Interviewer: The target is a NIPSNAP family protein from Micromonospora: MRTVQIRTYSVRKGRLDEWVQAWRTLVVPLRREFGFEVHGSWVDRERDAHVWVISYDGDQSFEEANAAYWASPQRKQLGLDPGEFLVGEEVRTVEQVL

The starting antibody Fv, numbered sequentially along each chain, is: VH: EVQLVQSGAEVKKPGASVKVSCKASGYTLTQQYIHWVRQAPGQGLEWIGYINLQLGSVTYRRKFQGRVTMTADTSTSTVYMELSSLRSEDTAVYYCAREPGSSFFRAAAYWGQGTLVTVSS VL: DVQVTQSPSSLSASVGDRVTITCRSSQSEIHLDYPNYISWYLHKPGKAPQLLIYENTKRASGVPDRFSGSGSGTDFTLTISSLQPEDFATYYCQQANFFGSTFGQGTKVEIK

Predicted structure:
């Protein structure tokens, strides 16, 4: 069953471009390697927000697949600590209609 | 051996501020997070926030925003927590604590000895 | 805000008993990107808290193997397989992620 999430990150002031560059070059390829699809990504520069859409359609639940991603040696080896860039997140599970 | 040594007990009046220090002993802190946690008499543990020692970036629990300020002096490996507009319910033992090195789990492995702050009229 | 509830609030037990403490989080039904981890602490009056379990199930350095953590989703458990005299204390769970943390209200384990 496919699970689709809209994710909004609140980024520390002055760190948005650096965060997006790291996310694009490090996180996106690894998410795809773990079977996730990345559908799009946007920034709201006035609010220092980064929005993106991710899905998973495999035998595991999204939660199980996401936990495996975060537990992996590959994710830890990226050296990317979100706490250095982000101050919050909002995640919405949604149904795709188009 | 890693130790976190905190400043001594404080007695304050309502409306005052208190600044508690937390110094790493036996090593130089570089890229680490320091958490602050308090325990009021008869109450459980309450997380206040954390600071990144190298960058000075902070995250506070919403309840404390506007009253708490955390700062770091990397040259002395010392972190400070200042709480303003003190009330009697701010009477507590305040602990600093650090994470166990590189990790993503935000657990507090090493704790300071605690600092009693008493707010009384 | 994440809510974290421990059960029971207190219990009485004898040396040698198996003790189970549960920790329930309100946030597991929000599909967060970044991991939420449960840690368990032991706390005695006049002393700093002691980390027992981190990353849900991992025993901290120097912690006896009678302490184990388990669970997933919203429900997590600390088990003490055979209670020792030094284990009478208050236990806290902590749900944490990169953006902050919340402690449970505590479970006091008292001698019967």
């Amino acid at each position: 069953m496919r699970t689709v999430q809209i994710r909004t990150y609140s980024v520390r002031k002055g760190r948005l471009d650096e965060w997006v560059q790291a996310w694009r070059t490090l996180v996106v390829p690894l998410r795809r390697e773990f079977g996730f699809e990345v559908h799009g990504s946007w920034v709201d520069r006035e609010r220092d927000a980064h929005v993106w859409v991710i899905s998973y359609d495999g035998d595991q639940s999204f939660e199980e697949a996401n936990a495996a991603y975060w537990a992996s040696p590959q994710r830890k080896q990226l050296g990317l600590d979100p706490g250095e860039f982000l101050v919050g997140e909002e995640v919405r599970t949604v149904e795709q209609v188009l | 051996e890693v130790q976190l040594v905190q400043s001594g007990a404080e007695v304050k009046k309502p409306g005052a501020s208190v600044k508690v220090s937390c110094k790493a002993s036996g090593y130089t802190l570089t890229q680490q997070y320091i958490h602050w946690v308090r325990q009021a008499p008869g109450q459980g543990l309450e997380w206040i926030g954390y600071i990144n020692l190298q960058l000075g970036s902070v995250t506070y629990r919403r309840k404390f925003q506007g009253r708490v300020t955390m700062t770091a002096d990397t040259s002395t490996s010392t972190v400070y927590m200042e709480l303003s507009s003190l009330r009697s319910e701010d009477t507590a033992v305040y602990y600093c604590a650090r994470e166990p090195g590189s990790s993503f789990f935000r657990a507090a492995a090493y704790w300071g000895q605690g600092t009693l702050v008493t707010v009384s009229s | 805000d994440v809510q974290v509830t421990q059960s029971p609030s207190s219990l009485s037990a004898s040396v040698g008993d198996r003790v189970t403490i549960t920790c329930r989080s309100s946030q597991s039904e929000i599909h967060l990107d970044y991991p939420n981890y449960i840690s368990w602490y032991l706390h005695k009056p006049g002393k700093a808290p002691q980390l027992l379990i981190y990353e849900n199930t991992k025993r901290a350095s120097g912690v006896p193997d009678r302490f184990s953590g388990s669970g997933s989703g919203t429900d997590f458990t600390l088990t003490i397989s055979s209670l020792q005299p030094e284990d009478f204390a208050t236990y806290y769970c902590q749900q944490a992620n990169f953006f902050g943390s919340t402690f449970g209200q505590g479970t006091k384990v008292e001698i019967k």

All structures and binding outcomes here are computed predictions, not laboratory measurements.

With light-chain phenylalanine 98 to proline, does the antibody hold on as well as before?

Designer: No, it is predicted to hold far less well. Phe98 rests against target Trp70 and Pro82, and the proline variant cannot be placed reliably. The starting design seems to need that ring.

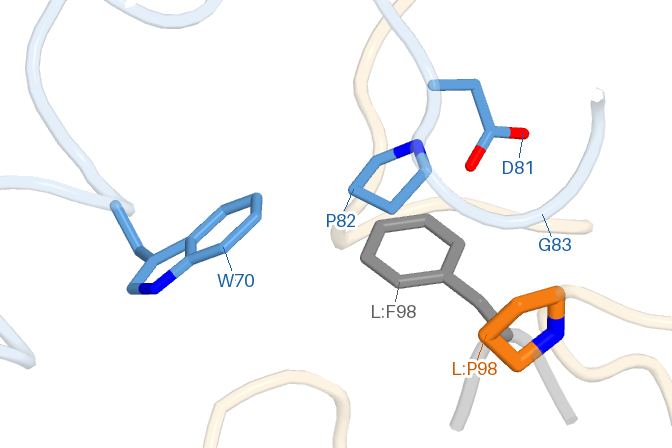
Light-chain phenylalanine 98 to proline near target Trp70 and Pro82, with the old side chain gray, the new orange and the target blue. These views use one predicted model apiece and draw its polar contacts as dashes; the description keeps to bonds found in a majority of the models.

Interviewer: After light-chain leucine 32 to phenylalanine and tyrosine 37 to proline, does it attach better?

Designer: No, predicted attachment is worse. Leu32 lies against target Glu89, and Tyr37 grazes target Trp70. The variant's placement is uncertain, so contacts cannot explain the loss.

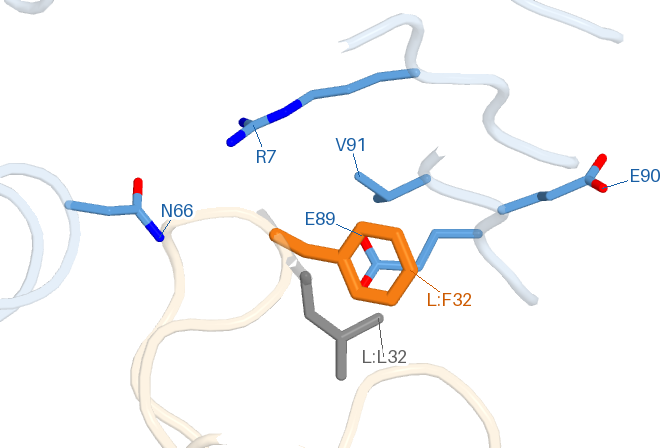
Light-chain leucine 32 to phenylalanine, overlaid on the earlier pose, near target Glu89 and Val91.

Interviewer: Do heavy-chain tyrosine 33 to phenylalanine and light-chain tyrosine 34 to phenylalanine weaken binding?

Designer: They strengthen predicted binding, giving a new running best. Each removes a hydroxyl. Light-chain Phe34 still sits among target Tyr9, Trp70, Pro82, Leu86 and Glu89, a largely nonpolar pocket that may suit it. Heavy-chain Phe33 trades a hydrogen bond to target Glu84's backbone for packing, while heavy-chain Asn52 and Ser57 gain hydrogen bonds to that glutamate. Neither change can be credited alone.

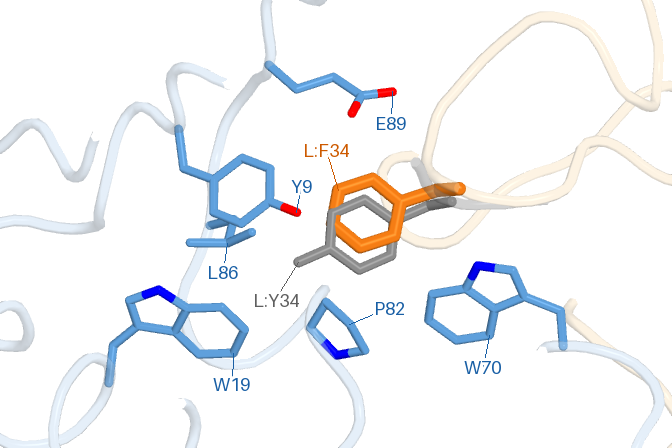
Light-chain tyrosine 34 to phenylalanine among target Tyr9, Trp70, Pro82 and Leu86.

Interviewer: On this background, does light-chain phenylalanine 98 to proline make a stronger binder?

Designer: No, a far weaker one in the prediction. The antibody shifts, and proline meets target Glu89 instead of Trp70, Asp81 and Pro82, which the broader ring covers.

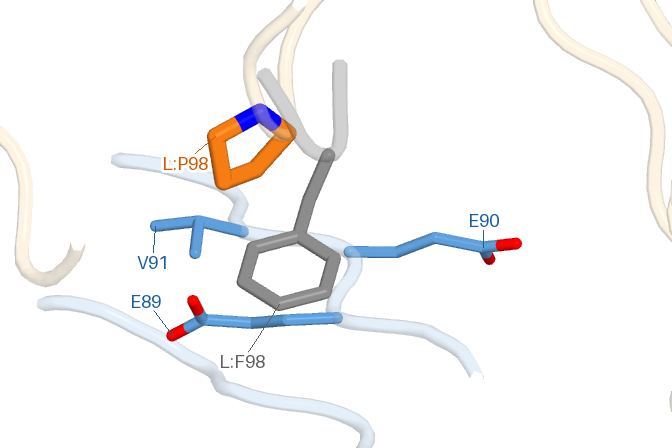
Light-chain phenylalanine 98 to proline near target Glu89 and Val91, with the old binder overlaid on the new pose.

Interviewer: Can a variant with light-chain phenylalanine 34 to asparagine and phenylalanine 99 to asparagine out-bind the running best?

Designer: No, it is predicted to fall short, and it docks differently. Asn34 makes no lasting contact. Phe99 lies along target residues Leu86 to Glu89, whereas Asn99 only brushes target Val91. Small polar groups probably cannot replace the rings' packing.

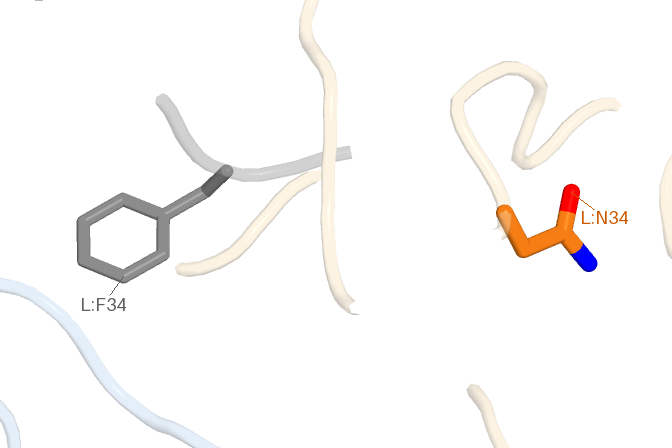
Light-chain phenylalanine 34 to asparagine, with the old binder overlaid on the new pose.

Interviewer: With heavy-chain glutamine 31 to aspartate and light-chain phenylalanine 99 to methionine, does it hold as well?

Designer: No, its predicted hold is far poorer, with no dependable pose. Heavy-chain Gln31 has no stable contact to lose, so suspicion falls on removing the ring, though the added charge could also matter.

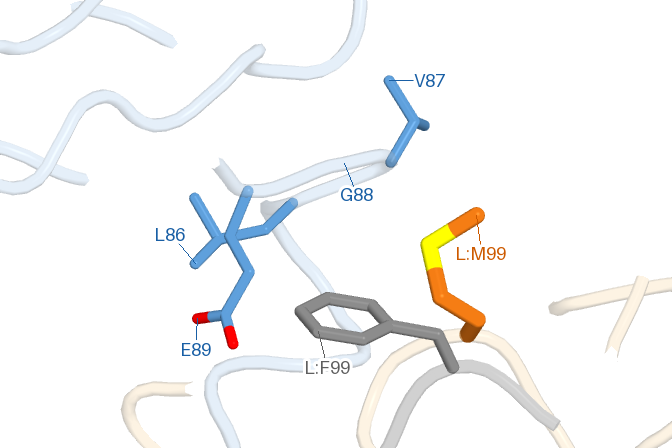
Light-chain phenylalanine 99 to methionine beside target Leu86 to Glu89.

Interviewer: Does it attach better after heavy-chain leucine 55 to arginine?

Designer: Yes, predicted attachment improves, and this becomes the running best. In the second heavy-chain binding loop, leucine presses against target Glu84, while arginine only skims Gly79 and Glu84. A positive charge may suit that acidic neighbor, but these contacts do not clearly explain the gain.

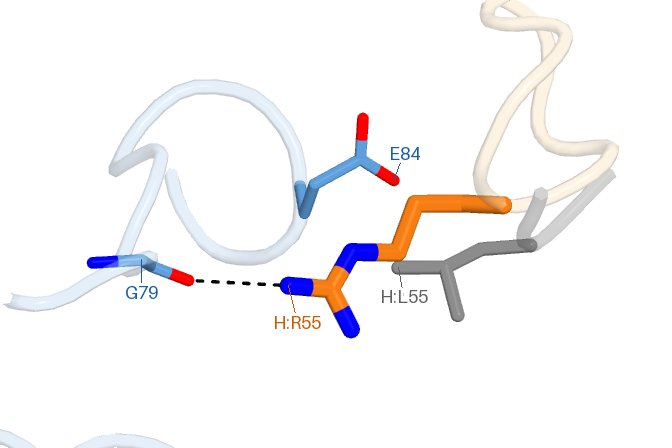
Heavy-chain leucine 55 to arginine near target Gly79 and Glu84.

Interviewer: Does light-chain phenylalanine 99 to tyrosine make it a weaker binder?

Designer: Yes, much weaker, as modelled. Tyrosine keeps target Leu86, Val87 and Gly88 and hydrogen-bonds to Glu89, but both it and light-chain Leu32 lose packing against that glutamate. The new bond apparently does not compensate.

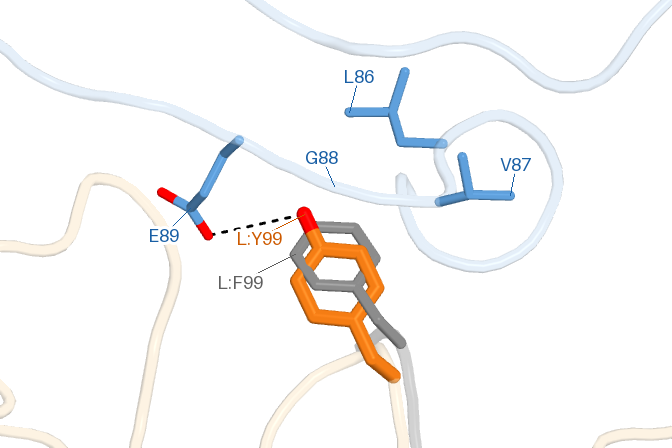
Light-chain phenylalanine 99 to tyrosine beside target Leu86 to Glu89.

Interviewer: Is heavy-chain arginine 106 to tyrosine, together with light-chain phenylalanine 99 to tyrosine, stronger than the running best?

Designer: No, it is predicted to be far weaker. Heavy-chain Arg106's salt bridge to target Asp81 gives way to a hydrogen bond and packing, sacrificing the charge pairing. The antibody shifts, leaving light-chain Tyr99 just grazing target Glu89.

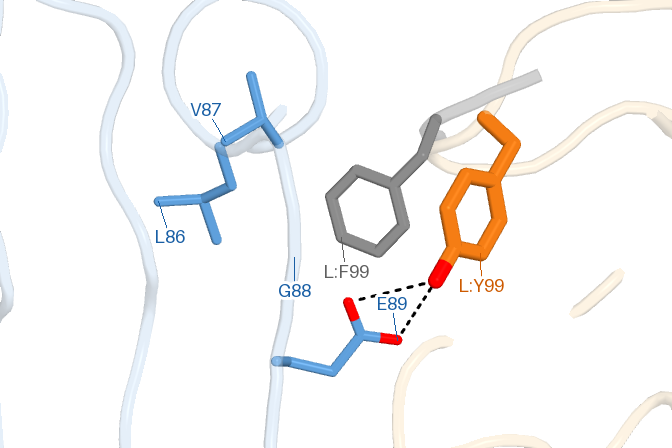
Light-chain phenylalanine 99 to tyrosine near target Leu86, Val87, Gly88 and Glu89.

Interviewer: Can light-chain histidine 31 to isoleucine with phenylalanine 34 to histidine beat the running best?

Designer: No, computed binding falls far short. Isoleucine cannot make His31's hydrogen bond to target Glu63, and the more polar His34 retains only target Trp70 from its pocket. In the shifted pose, light-chain Asp33 loses its bonds to target Tyr9, Arg31 and Trp70.

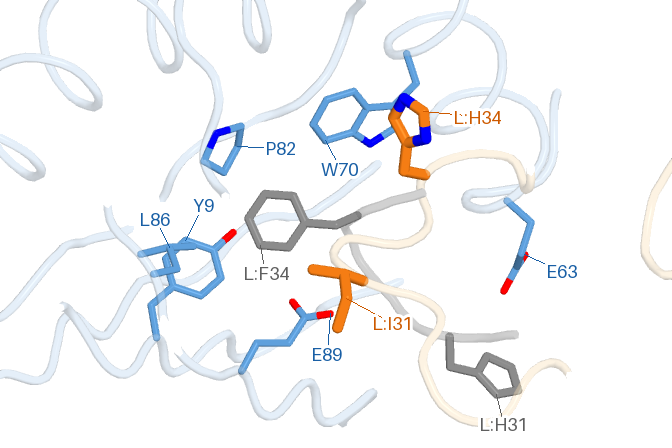
Light-chain histidine 31 to isoleucine and phenylalanine 34 to histidine near target Glu63 and Trp70.

Interviewer: With light-chain phenylalanine 34 to valine and phenylalanine 98 to tryptophan, does it hold as well?

Designer: No, far less well in the prediction. The pose moves, and Trp98 adds target Gly83 and Leu86, but Val34 reaches only target Trp70. Valine may be too small for the pocket.

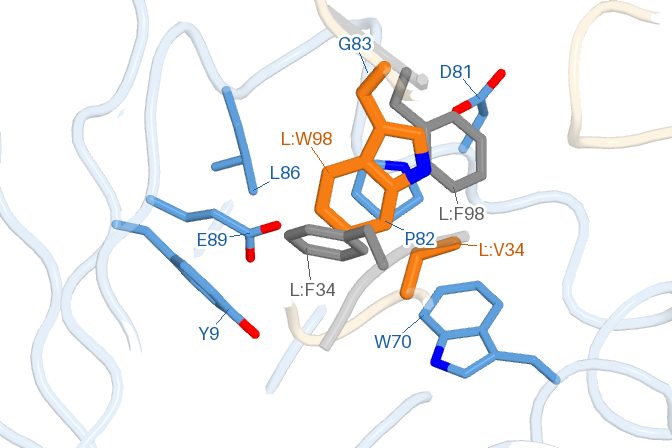
Light-chain phenylalanine 34 to valine and phenylalanine 98 to tryptophan near target Trp70, Pro82 and Leu86.

Interviewer: Does it attach better after light-chain leucine 32 to phenylalanine and phenylalanine 98 to leucine?

Designer: No, predicted attachment is much worse. Phe32 still meets target Glu89, but Leu98 lacks the contact with target Trp70. As the antibody shifts, light-chain Phe99 loses target Leu86 and Glu89, which may be costly.

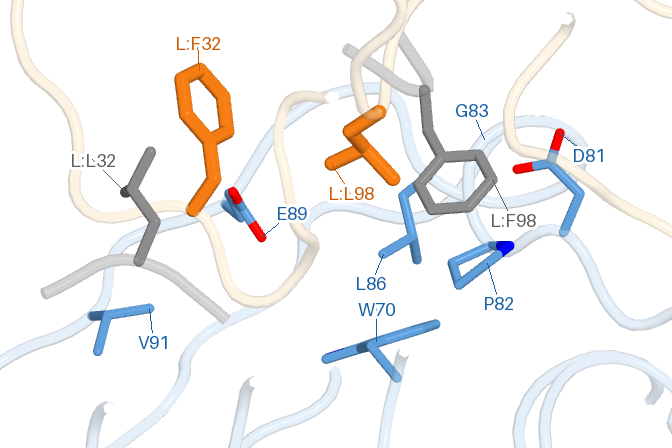
Light-chain leucine 32 to phenylalanine and phenylalanine 98 to leucine near target Trp70, Pro82 and Glu89.

Interviewer: Do heavy-chain valine 58 to threonine and light-chain phenylalanine 98 to proline weaken it?

Designer: In fact it is predicted to be stronger, and this step sets the running best. Heavy-chain Val58 has no consistent contact, while Thr58 makes a backbone hydrogen bond with target Arg12. Light-chain Pro98 keeps only target Pro82, but heavy-chain Phe33 gains target Asp81 and Glu84, and heavy-chain Tyr50 bonds to target Gly83's backbone. A firmer heavy-chain grip may now accommodate proline, though neither change is isolated on this background.

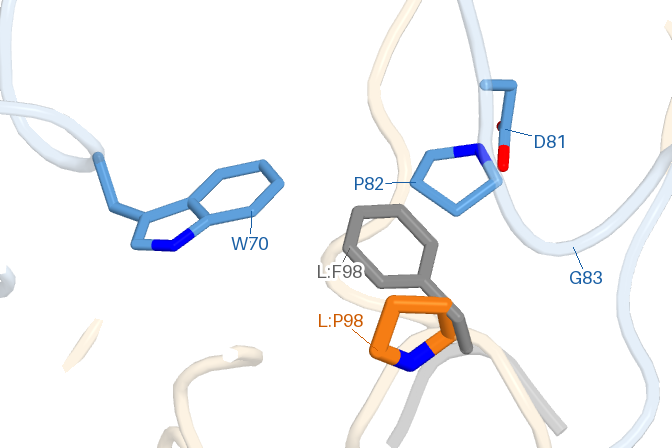
Light-chain phenylalanine 98 to proline near target Trp70, Asp81, Pro82 and Gly83.

Interviewer: Is it stronger with heavy-chain serine 103 to asparagine and light-chain proline 98 to methionine?

Designer: No, weaker, as computed. Heavy-chain Ser103 makes no regular contact, and asparagine merely brushes target Lys76 and Gly79. Light-chain Met98 trades target Pro82 for Leu86 and Glu89. The accompanying shift undoes some recent heavy-chain contacts, perhaps explaining the loss.

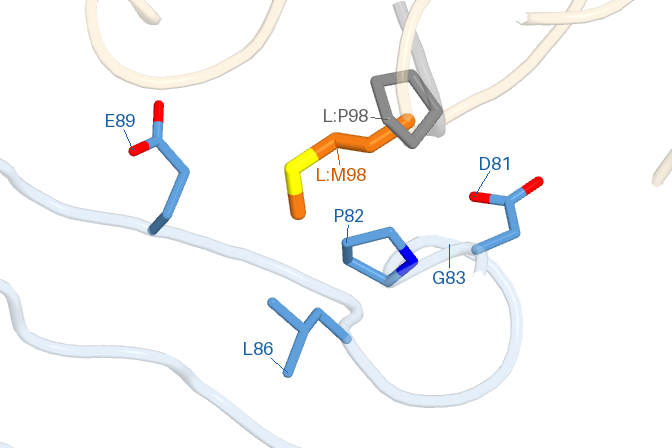
Light-chain proline 98 to methionine near target Pro82, Leu86 and Glu89.

Interviewer: Can light-chain isoleucine 30 to leucine with phenylalanine 99 to leucine out-bind the running best?

Designer: No, it is predicted to fall far short. Leu30 exchanges packing against target Glu63 for backbone hydrogen bonds with target Gln5 and Thr93. Leu99 misses target Val87, and heavy-chain Phe33 and Asn52 lose contacts with target Glu84.

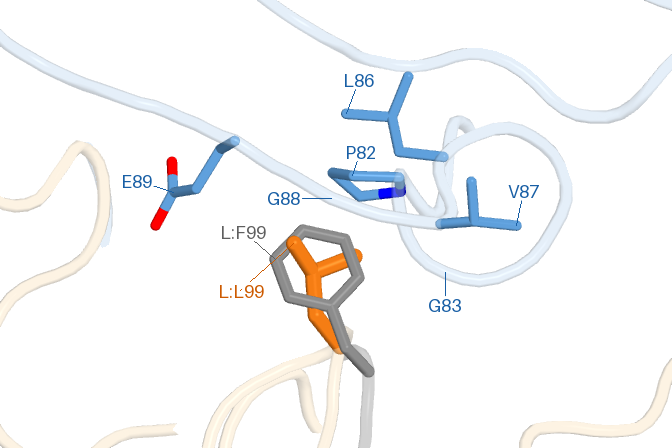
Light-chain phenylalanine 99 to leucine beside target Leu86 to Glu89.

Interviewer: With light-chain phenylalanine 99 to leucine alone, does it hold as well?

Designer: No, the predicted hold is again far weaker, so this change suffices for a large loss. The contact with target Val87 disappears, along with some heavy-chain contacts to target Arg12, Gly83 and Glu84. The full ring may help seat both chains.

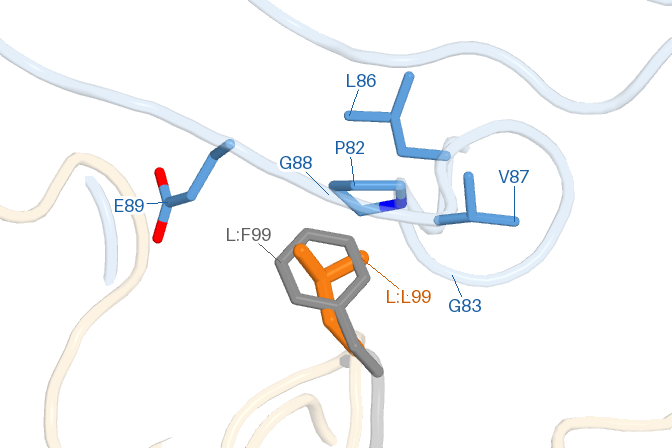
Light-chain phenylalanine 99 to leucine near target Gly83, Leu86 and Val87.

Interviewer: Which design is best overall?

Designer: The one carrying heavy-chain Phe33, Arg55 and Thr58 with light-chain Phe34 and Pro98. It is predicted to bind far better than the start, with a confidently modelled interface: VH: EVQLVQSGAEVKKPGASVKVSCKASGYTLTQQFIHWVRQAPGQGLEWIGYINLQRGSTTYRRKFQGRVTMTADTSTSTVYMELSSLRSEDTAVYYCAREPGSSFFRAAAYWGQGTLVTVSS VL: DVQVTQSPSSLSASVGDRVTITCRSSQSEIHLDFPNYISWYLHKPGKAPQLLIYENTKRASGVPDRFSGSGSGTDFTLTISSLQPEDFATYYCQQANPFGSTFGQGTKVEIK

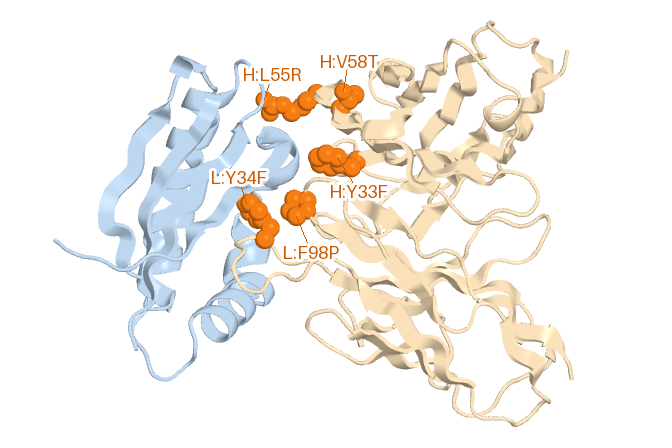
The final complex, with the target pale blue, the binder pale orange and the changed side chains as orange spheres.

Interviewer: What does this target want from a binder?

Designer: The predictions favor two plain aromatic rings: light-chain Phe34 in the pocket around target Trp70, and light-chain Phe99 along target Leu86 to Glu89. Charged partners surround them. Light-chain Asp33 pairs with target Arg7 and Arg31, heavy-chain Arg106 with target Asp81, and, in the final model, heavy-chain Arg55 with target Glu18 and Glu84. Polar residues in the second heavy-chain loop add hydrogen bonds to target Arg12, Gly83 and Glu84.

They disfavor even tyrosine or leucine at light-chain 99. Smaller or more polar replacements for light-chain Phe34 also fare poorly, though always alongside other changes. Light-chain 98 depends on context, with proline favored only in the design that also has heavy-chain Arg55 and Thr58.